# Shaping a nanobody against a bacterial thioesterase-like protein

A phenylalanine on a β-strand is the landmark of this site, with a helix to one side and charged residues to the other. The target is a bacterial fluoroacetyl-CoA-specific thioesterase-like domain-containing protein, and the binder is a nanobody.

Target sequence: MERESELIGAVGFSVMTVRPGDTSLAIGIGDLPIVSTSYFVNLMESASVAAISEFLEPGETTRLVRVELEAIDAVGIGTEIRATAKCSGLSGRDLTFECDIYDGERHIAHALMKRAAVERVSFLARTAAQSFTSSKPLS

Starting nanobody: EVQLVESGGGLVQPGGSLTLSCAASGFTFSDYVMAWYRQAPGKKRELVAYISSSGKTWYMKSVKGRFTISRDNAKNSVYLQMNSLRAEDTAVYYCAANDKSEARNYWGQGTLVTVSS

Backbone model:
């Protein structure tokens, strides 16, 4: 209850300026000299982490587990874009974020992101053990 | 320790002006995107304006032309000049900083602006 009320409605933001190396052309994912959609995910993820970081317990972190993205418009080199994120839900250890990217008033992208809260040390230890001993996929 | 301290809030009549200030410490100020948010009673916190490390600005539609954000990197301060104030501008105003290297925002405690006759 107390933790849920702090997390739900939490907001964060992040800003980037598109550099020549950030384009689909520059990173080899097509021929267009526009920012790669992967950087939209990166920027929205940064805003989402920023939204909730002060409310996490010591040793707790989150990892991105689901993205539903709509790339609405394109941006070119030199454009400054802003991502905003709002934590809109909590289910168990899963946090849902509503994310948007804007260039001024121009809507660039929208996403729903789900991040799973984990205890950092135990998560890394379990992941390492599964890499050595398990043939089953981590589905 | 990162600290953001707002000042300059108060009671002002419609059509009046106020300047909000935010003094920052505990980080390399010139590297950060700085922003002003506001939260009116019963409403969600909303972004009012930001200024990037390079000085590029953005404003929400309802304040564009009336509010001006600026920064003084030598004084580690960001300002919000608010002109032609309206009753709808009544809110607690928060200074915010975006630490792009750690995907983190820092927030001040807020300063109250009341626009009322």
């Amino acid at each position: 209850m107390e933790r849920e009320s702090e997390l739900i409605g939490a907001v964060g933001f992040s800003v980037m300026t598109v550099r020549p190396g950030d384009t689909s052309l520059a990173i080899g994912i097509g021929d267009l000299p526009i920012v790669s959609t992967s950087y939209f995910v990166n920027l929205m993820e940064s805003a989402s982490v920023a939204a909730i970081s002060e409310f996490l317990e010591p040793g707790e972190t989150t990892r991105l587990v689901r993205v539903e993205l709509e790339a609405i418009d394109a941006v070119g080199i030199g454009t400054e874009i802003r991502a905003t994120a709002k934590c809109s839900g909590l289910s168990g250890r899963d946090l849902t974020f509503e994310c948007d990217i804007y260039d001024g008033e121009r809507h660039i992208a929208h996403a729903l992101m789900k991040r799973a809260a984990v205890e950092r040390v135990s998560f890394l230890a379990r992941t390492a053990a599964q890499s050595f001993t398990s043939s089953k996929p981590l589905s | 320790e990162v600290q953001l301290v707002e000042s300059g809030g108060g009671l002002v009549q419609p059509g009046g002006s106020l300047t909000l200030s935010c003094a920052a410490s505990g980080f390399t100020f010139s590297d950060y995107v700085m922003a002003w948010y506001r939260q009116a009673p019963g409403k969600k916190r909303e972004l009012v304006a930001y200024i990037s490390s390079s000085g590029k600005t953005w404003y929400m539609k309802s304040v564009k032309g009336r509010f001006t954000i600026s920064r003084d990197n030598a004084k580690n301060s960001v300002y919000l000049q608010m002109n032609s104030l309206r009753a709808e501008d009544t809110a607690v105003y928060y200074c915010a900083a975006n630490d792009k290297s750690e995907a983190r925002n820092y927030w001040g405690q807020g300063t109250l602006v009341t626009v009322s006759s």

Structures and effects on binding here are all computational predictions, not measurements. Numbering runs sequentially along each chain and follows no antibody scheme.

The starting nanobody surrounds that phenylalanine, target Phe13, with CDR1, CDR3 and framework residues, while CDR2 meets target Glu80 and Arg82. Each variant is built from and compared with the working design, the best so far.

## 1. Asn98Ser and Asn105Gly

Both CDR3 asparagines hydrogen-bond to the backbone of target Phe13 and lie against that residue; Asn105 also touches target Ala50. This sequence is predicted to bind far more loosely and is dropped. No reliable pose emerges, possibly because one or both amides hold CDR3 on the strand.

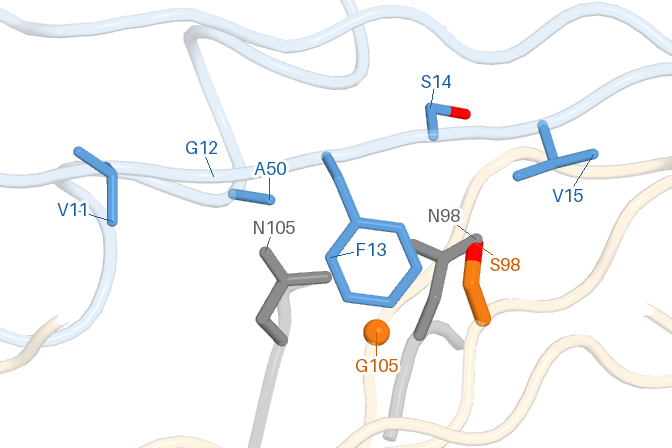
Asn98Ser and Asn105Gly near target Phe13 and Ala50, with old side chains gray, new ones orange and target residues blue. Each close-up shows one of several predicted models, with close polar atoms joined by dashes; the discussion ignores those that don't recur across predictions.

## 2. Tyr50Asp, Trp58Tyr and Arg104Val

In CDR2, Tyr50 hydrogen-bonds to target Glu80 and Trp58 to the target's Gly104 backbone, and both lean on target Arg82. CDR3's Arg104 grazes the helix. Together the substitutions badly hurt predicted binding and are discarded. The docking is uncertain, but trading a ring for a carboxylate beside Glu80 plausibly costs packing and adds repulsion.

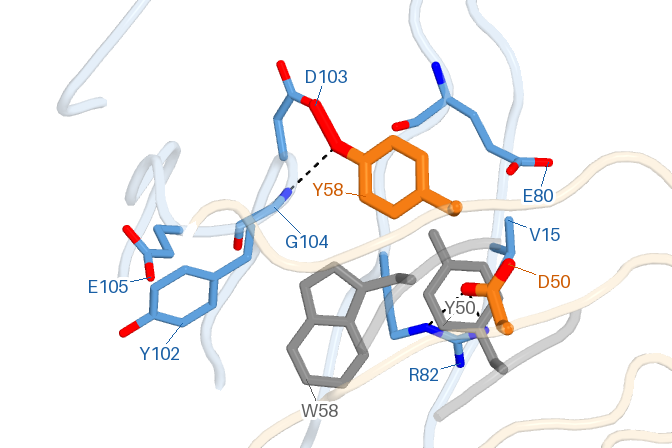
Tyr50Asp and Trp58Tyr beside target Glu80, Arg82 and Gly104.

## 3. Ser52His and Asn105Gly

CDR2's Ser52 hydrogen-bonds to target Glu80, while Asn105 holds the target's Phe13 backbone. Computed binding strength shrinks sharply, so the working design stays. There is no dependable pose, and either substitution could be responsible.

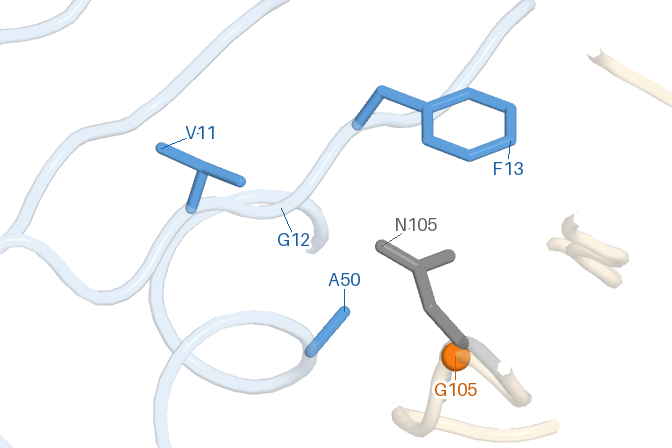
Asn105Gly overlaid on the earlier pose, near target Phe13 and Ala50.

## 4. Ser52Ala and Asn105Gly

This time alanine removes the hydroxyl that meets target Glu80, and glycine again removes the amide that meets target Phe13. The pair greatly destabilizes the modelled complex and is rejected. Again no clear pose forms. Large and small replacements for Ser52 fare alike, which casts suspicion on Asn105Gly, although both also lose the serine.

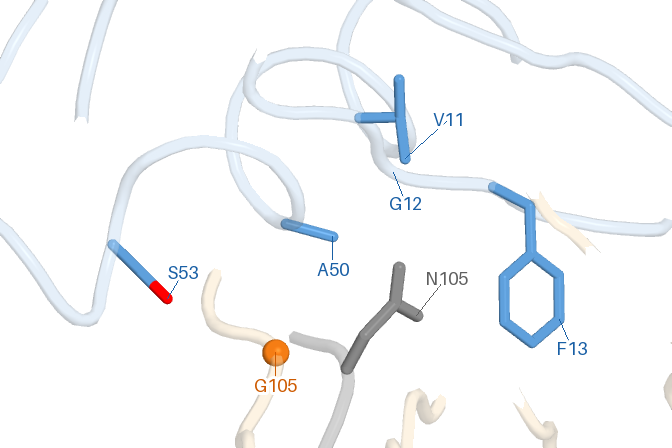
Asn105Gly beside target Phe13, Ala50 and Ser53.

## 5. Trp58Tyr, Ala96Tyr and Arg104Lys

Trp58 contacts target Arg82 and Gly104, CDR3's Ala96 sits against target Phe13, and Arg104 skims the helix. This variant is likely to bind far less avidly than the working design, which stands. It cannot be placed with confidence; one guess is that a rigid ring at position 96 crowds Phe13.

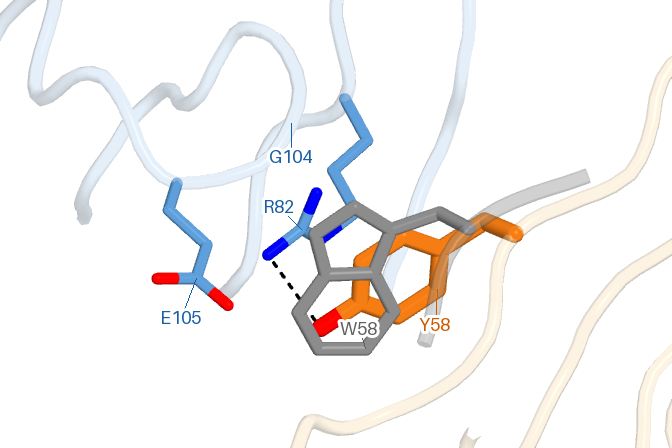
Trp58Tyr beside target Arg82, Gly104 and Glu105.

## 6. Phe29Val, Asn98Gly and Lys100Gln

CDR1's Phe29 and CDR3's Lys100 make no lasting target contact, whereas Asn98 bonds to the target's Phe13 backbone. This sequence is predicted to bind more tightly and becomes the working design.

Gln100 now reaches target Met16, and Gly98 only brushes Phe13. Binder Ala35 leaves Phe13, and binder Ala103 loses its backbone bond to target Ala50. Asn98 is evidently dispensable here. Glycine may let the loop settle differently, but no substitution can be credited alone.

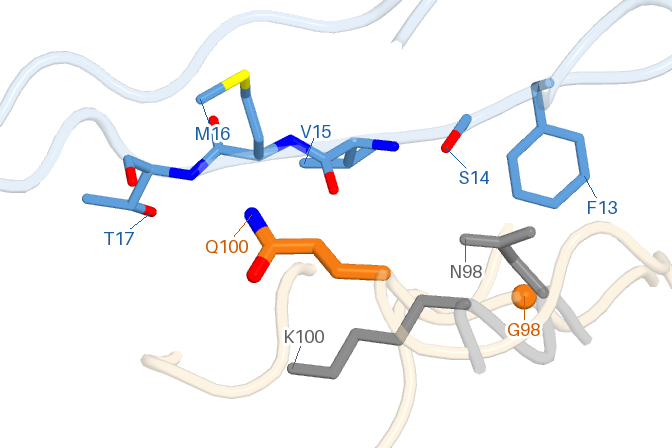
Asn98Gly and Lys100Gln along target Phe13 to Thr17.

## 7. Ser54Arg and Gly98Ile

CDR2's Ser54 lightly touches target Glu80, as Gly98 does target Phe13. The pair severely hurts computed binding and is dropped.

Arg54 meets target Thr17 and Ile98 meets Phe13, but the nanobody shifts. Framework Lys44 gains bonds to the target backbone and framework Arg45 forms a salt bridge with target Glu54, while binder Leu47 leaves target Arg82. The bulkier residues may force a poorer overall fit despite the new contacts.

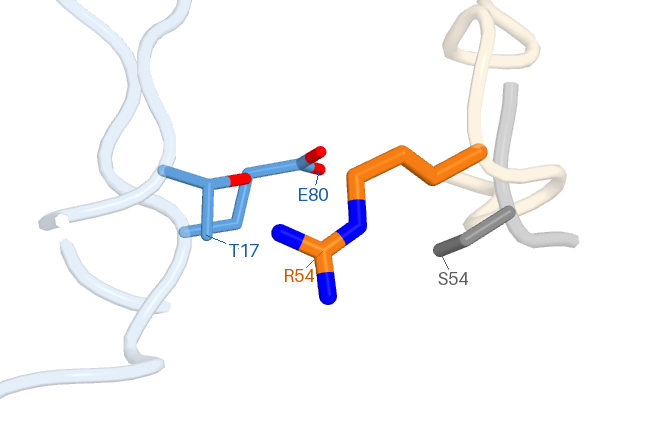
Ser54Arg near target Thr17 and Glu80.

## 8. Asp99Glu and Ala103Leu

In CDR3, Asp99 has no steady partner, and Ala103 rests on Ser46 and Val49 of the target helix. Predicted binding strength falls, and neither substitution is kept. Leu103 touches the same residues and Glu99 remains unengaged, so the contacts do not explain the loss.

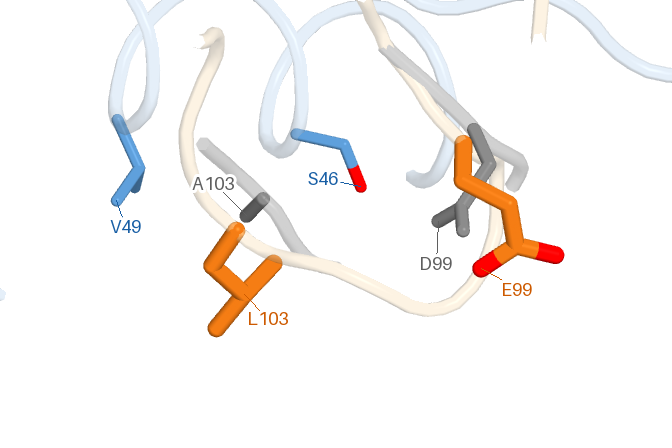
Asp99Glu and Ala103Leu with target Ser46 and Val49.

## 9. Ala96Met and Ala103His

Ala96 touches target Phe13, and Ala103 touches target Ser46 and Val49. The substitutions stabilize the modelled complex, and both are carried forward.

Met96 lies against Phe13, His103 hydrogen-bonds to Ser46, and the backbone bond to target Ala50 returns. Binder Leu47 moves from target Arg82 to Phe13, joined there by binder Tyr50, and Trp58 gains a bond to target Glu105. Flexible methionine may fill space around the ring while histidine suits the serine hydroxyl, though their contributions cannot be separated.

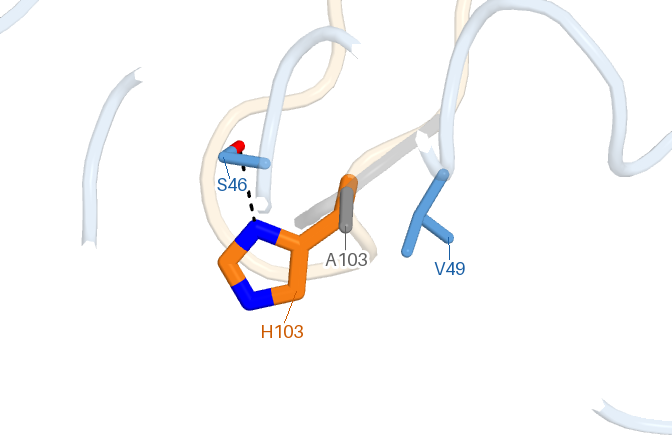
Ala103His beside target Ser46 and Val49.

## 10. Tyr50Val, Trp58Gln and Asn105Lys

Tyr50 touches target Phe13 and Arg82, Trp58 engages target Arg82, Gly104 and Glu105, and Asn105 bonds to the Phe13 backbone. This variant is expected to bind much less avidly and is set aside. No trustworthy pose results; losing the tyrosine ring or the asparagine bond could account for that.

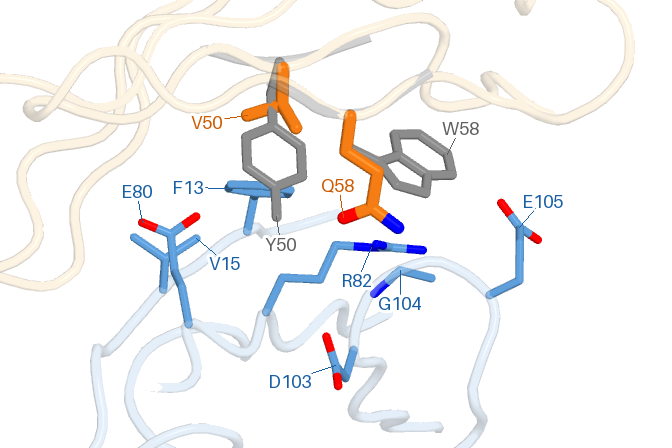
Tyr50Val and Trp58Gln overlaid on the earlier pose, near target Phe13, Arg82 and Glu105.

## 11. Met96Ala, Asp99Asn and His103Pro

Met96 contacts target Phe13, His103 bonds to target Ser46 and Ala50, and Asp99 has no regular contact. This sequence is predicted to bind far more loosely and is discarded.

Pro103 touches target Val49 and keeps the Ala50 backbone bond, but loses Ser46. Ala96 still meets Phe13, yet binder Leu47 and Tyr50 leave it, and Ser52 releases target Glu80. The loss probably reflects loosening at several points.

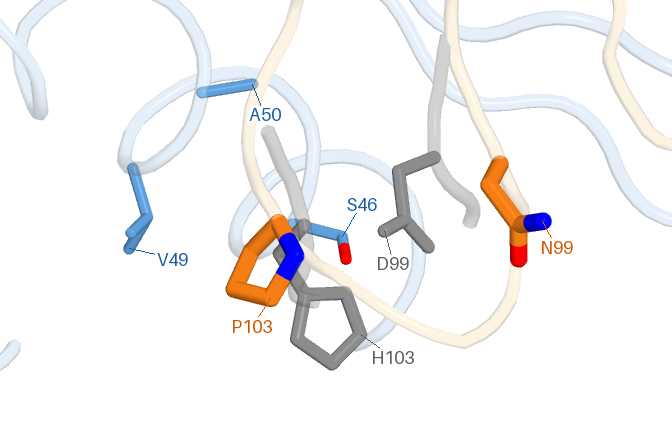
Asp99Asn and His103Pro with target Ser46, Val49 and Ala50.

## 12. Trp58Val and Ser101Asp

Trp58 leans on target Arg82 and hydrogen-bonds to target Gly104 and Glu105; CDR3's Ser101 has no consistent contact. The pair helps predicted binding and joins the working design.

Val58 hardly reaches the target and Asp101 stays unengaged, but framework Leu47 and Met60 now settle against Arg82. Asn105 stops touching target Ala50. Removing the indole may let the framework approach, although the added negative charge could also matter.

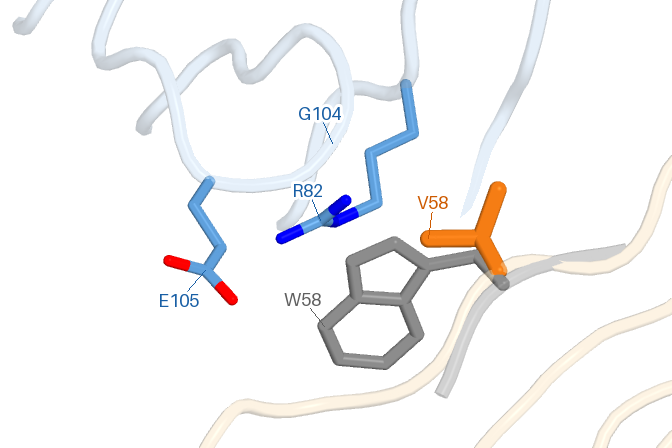
Trp58Val beside target Arg82, Gly104 and Glu105.

## 13. Lys56Tyr and Asn105Val

CDR2's Lys56 lies against target Glu80, and Asn105 bonds to the target's Phe13 backbone. Computed binding strength drops steeply, so neither substitution stays. The pose is unresolved, but valine cannot make a side-chain hydrogen bond, and tyrosine removes a possibly useful charge near Glu80.

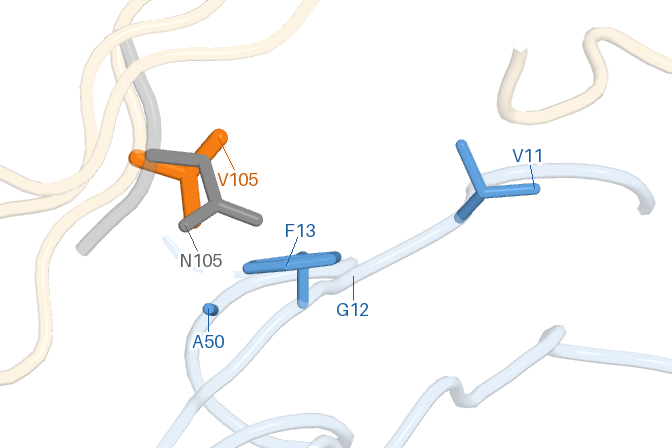
Asn105Val overlaid on the earlier pose, near target Phe13 and Ala50.

## 14. Ser54Tyr, His103Tyr and Asn105Leu

Ser54 now has no steady contact, His103 bonds to target Ser46 and Ala50, and Asn105 bonds to target Phe13. The substitutions strongly destabilize the predicted complex and are rejected. With no credible pose, I can only infer that these larger residues disrupt CDR3's hydrogen bonding.

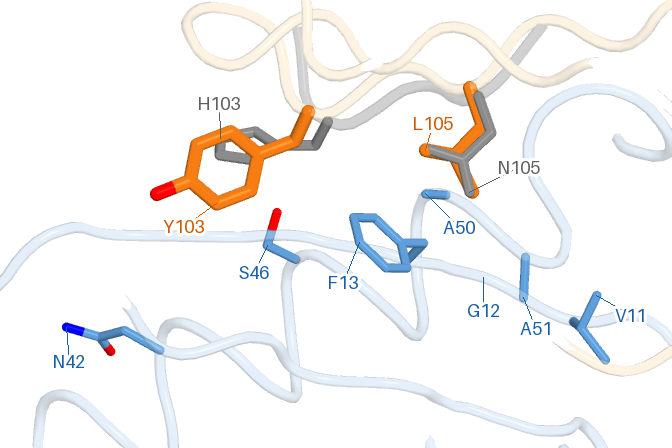
His103Tyr and Asn105Leu overlaid on the earlier pose, near target Phe13, Ser46 and Ala50.

## 15. Met96Ala and His103Pro

Met96 rests on target Phe13 and His103 bonds to target Ser46; this time Asp99 is untouched. The variant is expected to bind less avidly than the working design, which is retained.

Pro103 keeps the backbone bond to target Ala50 and touches Ser46 without bonding to it. Binder Leu47 and Tyr50 again leave Phe13, and Met60 leaves target Arg82. New bonds to target Glu80 and Glu105 apparently do not compensate.

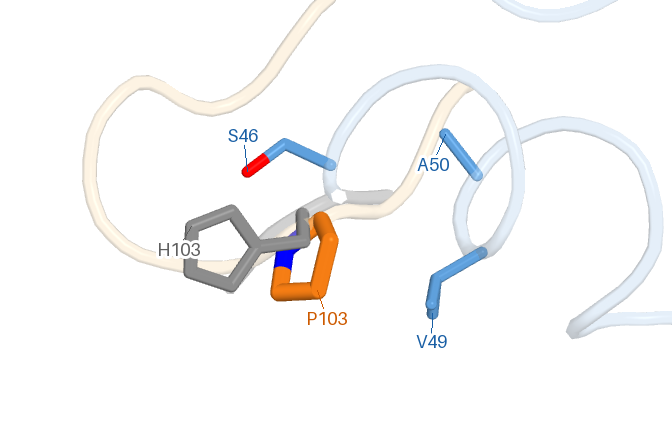
His103Pro beside target Ser46, Val49 and Ala50.

## 16. His103Asn and Asn105Ser

His103 holds the target helix at Ser46 and Ala50, and Asn105 holds the target strand at Phe13. This sequence is predicted to bind much more loosely and is dropped. No convincing pose appears. Both replacements can hydrogen-bond, suggesting that reach and geometry matter as well as polarity.

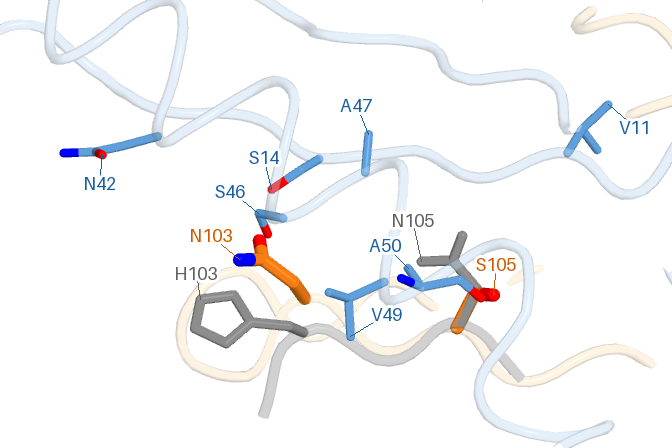
His103Asn and Asn105Ser overlaid on the earlier pose, near target Val11, Ser46 and Ala50.

## 17. Ser52Arg and Asn105Ile

Ser52 bonds to target Glu80, and Asn105 to the target's Phe13 backbone. The pair greatly hurts modelled binding and is not kept. The placement is again uncertain. Arginine could complement Glu80 but may be too long, and isoleucine cannot replace the amide's bond.

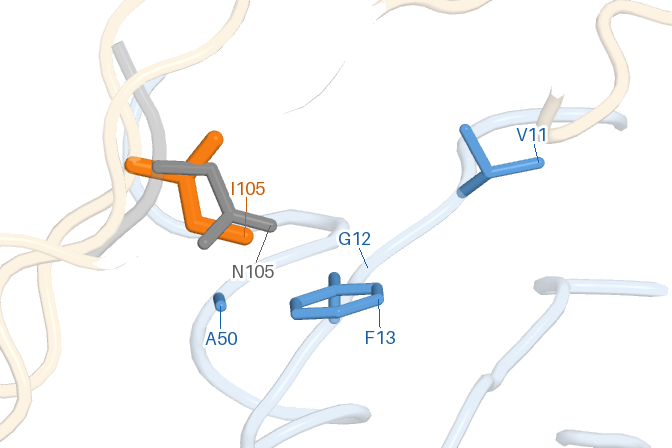
Asn105Ile overlaid on the earlier pose, near target Phe13 and Ala50.

## What this target wants from a binder

The best design is variant 12, predicted to bind far better than the start. It carries Phe29Val, Trp58Val, Ala96Met, Asn98Gly, Lys100Gln, Ser101Asp and Ala103His.

Final nanobody: EVQLVESGGGLVQPGGSLTLSCAASGFTVSDYVMAWYRQAPGKKRELVAYISSSGKTVYMKSVKGRFTISRDNAKNSVYLQMNSLRAEDTAVYYCMAGDQDEHRNYWGQGTLVTVSS

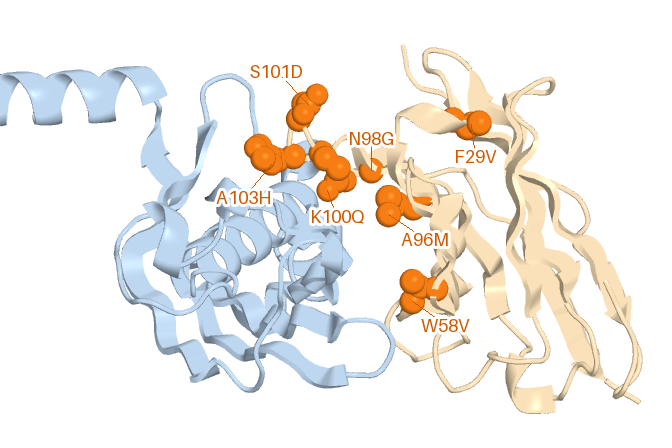
The final complex, with the target pale blue, the binder pale orange and side chains that differ from the start as orange spheres.

The predictions favor a hydrophobic surround for target Phe13, supplied by binder Val33, Leu47, Tyr50 and Met96, with Tyr37 and Trp107 covering target Val11. Around that core they favor well-placed polar groups in CDR3. In the confidently modelled final interface, Asn105 bonds to the Phe13 backbone, His103 to target Ser46 and the Ala50 backbone, and Gln100 to target Ser14 and the Val15 backbone. At the charged edge, binder Ser52 and Lys56 meet target Glu80, while Leu47, Tyr50 and Met60 support target Arg82, so binder position 58 needs no large aromatic.

The predictions argue most consistently against replacing binder Asn105: every variant that did so fared far worse, although each carried other substitutions too. With the same caveat, they favor keeping binder position 50 aromatic and positions 52 and 98 small, and avoiding tyrosine at 96 and leucine or proline at 103.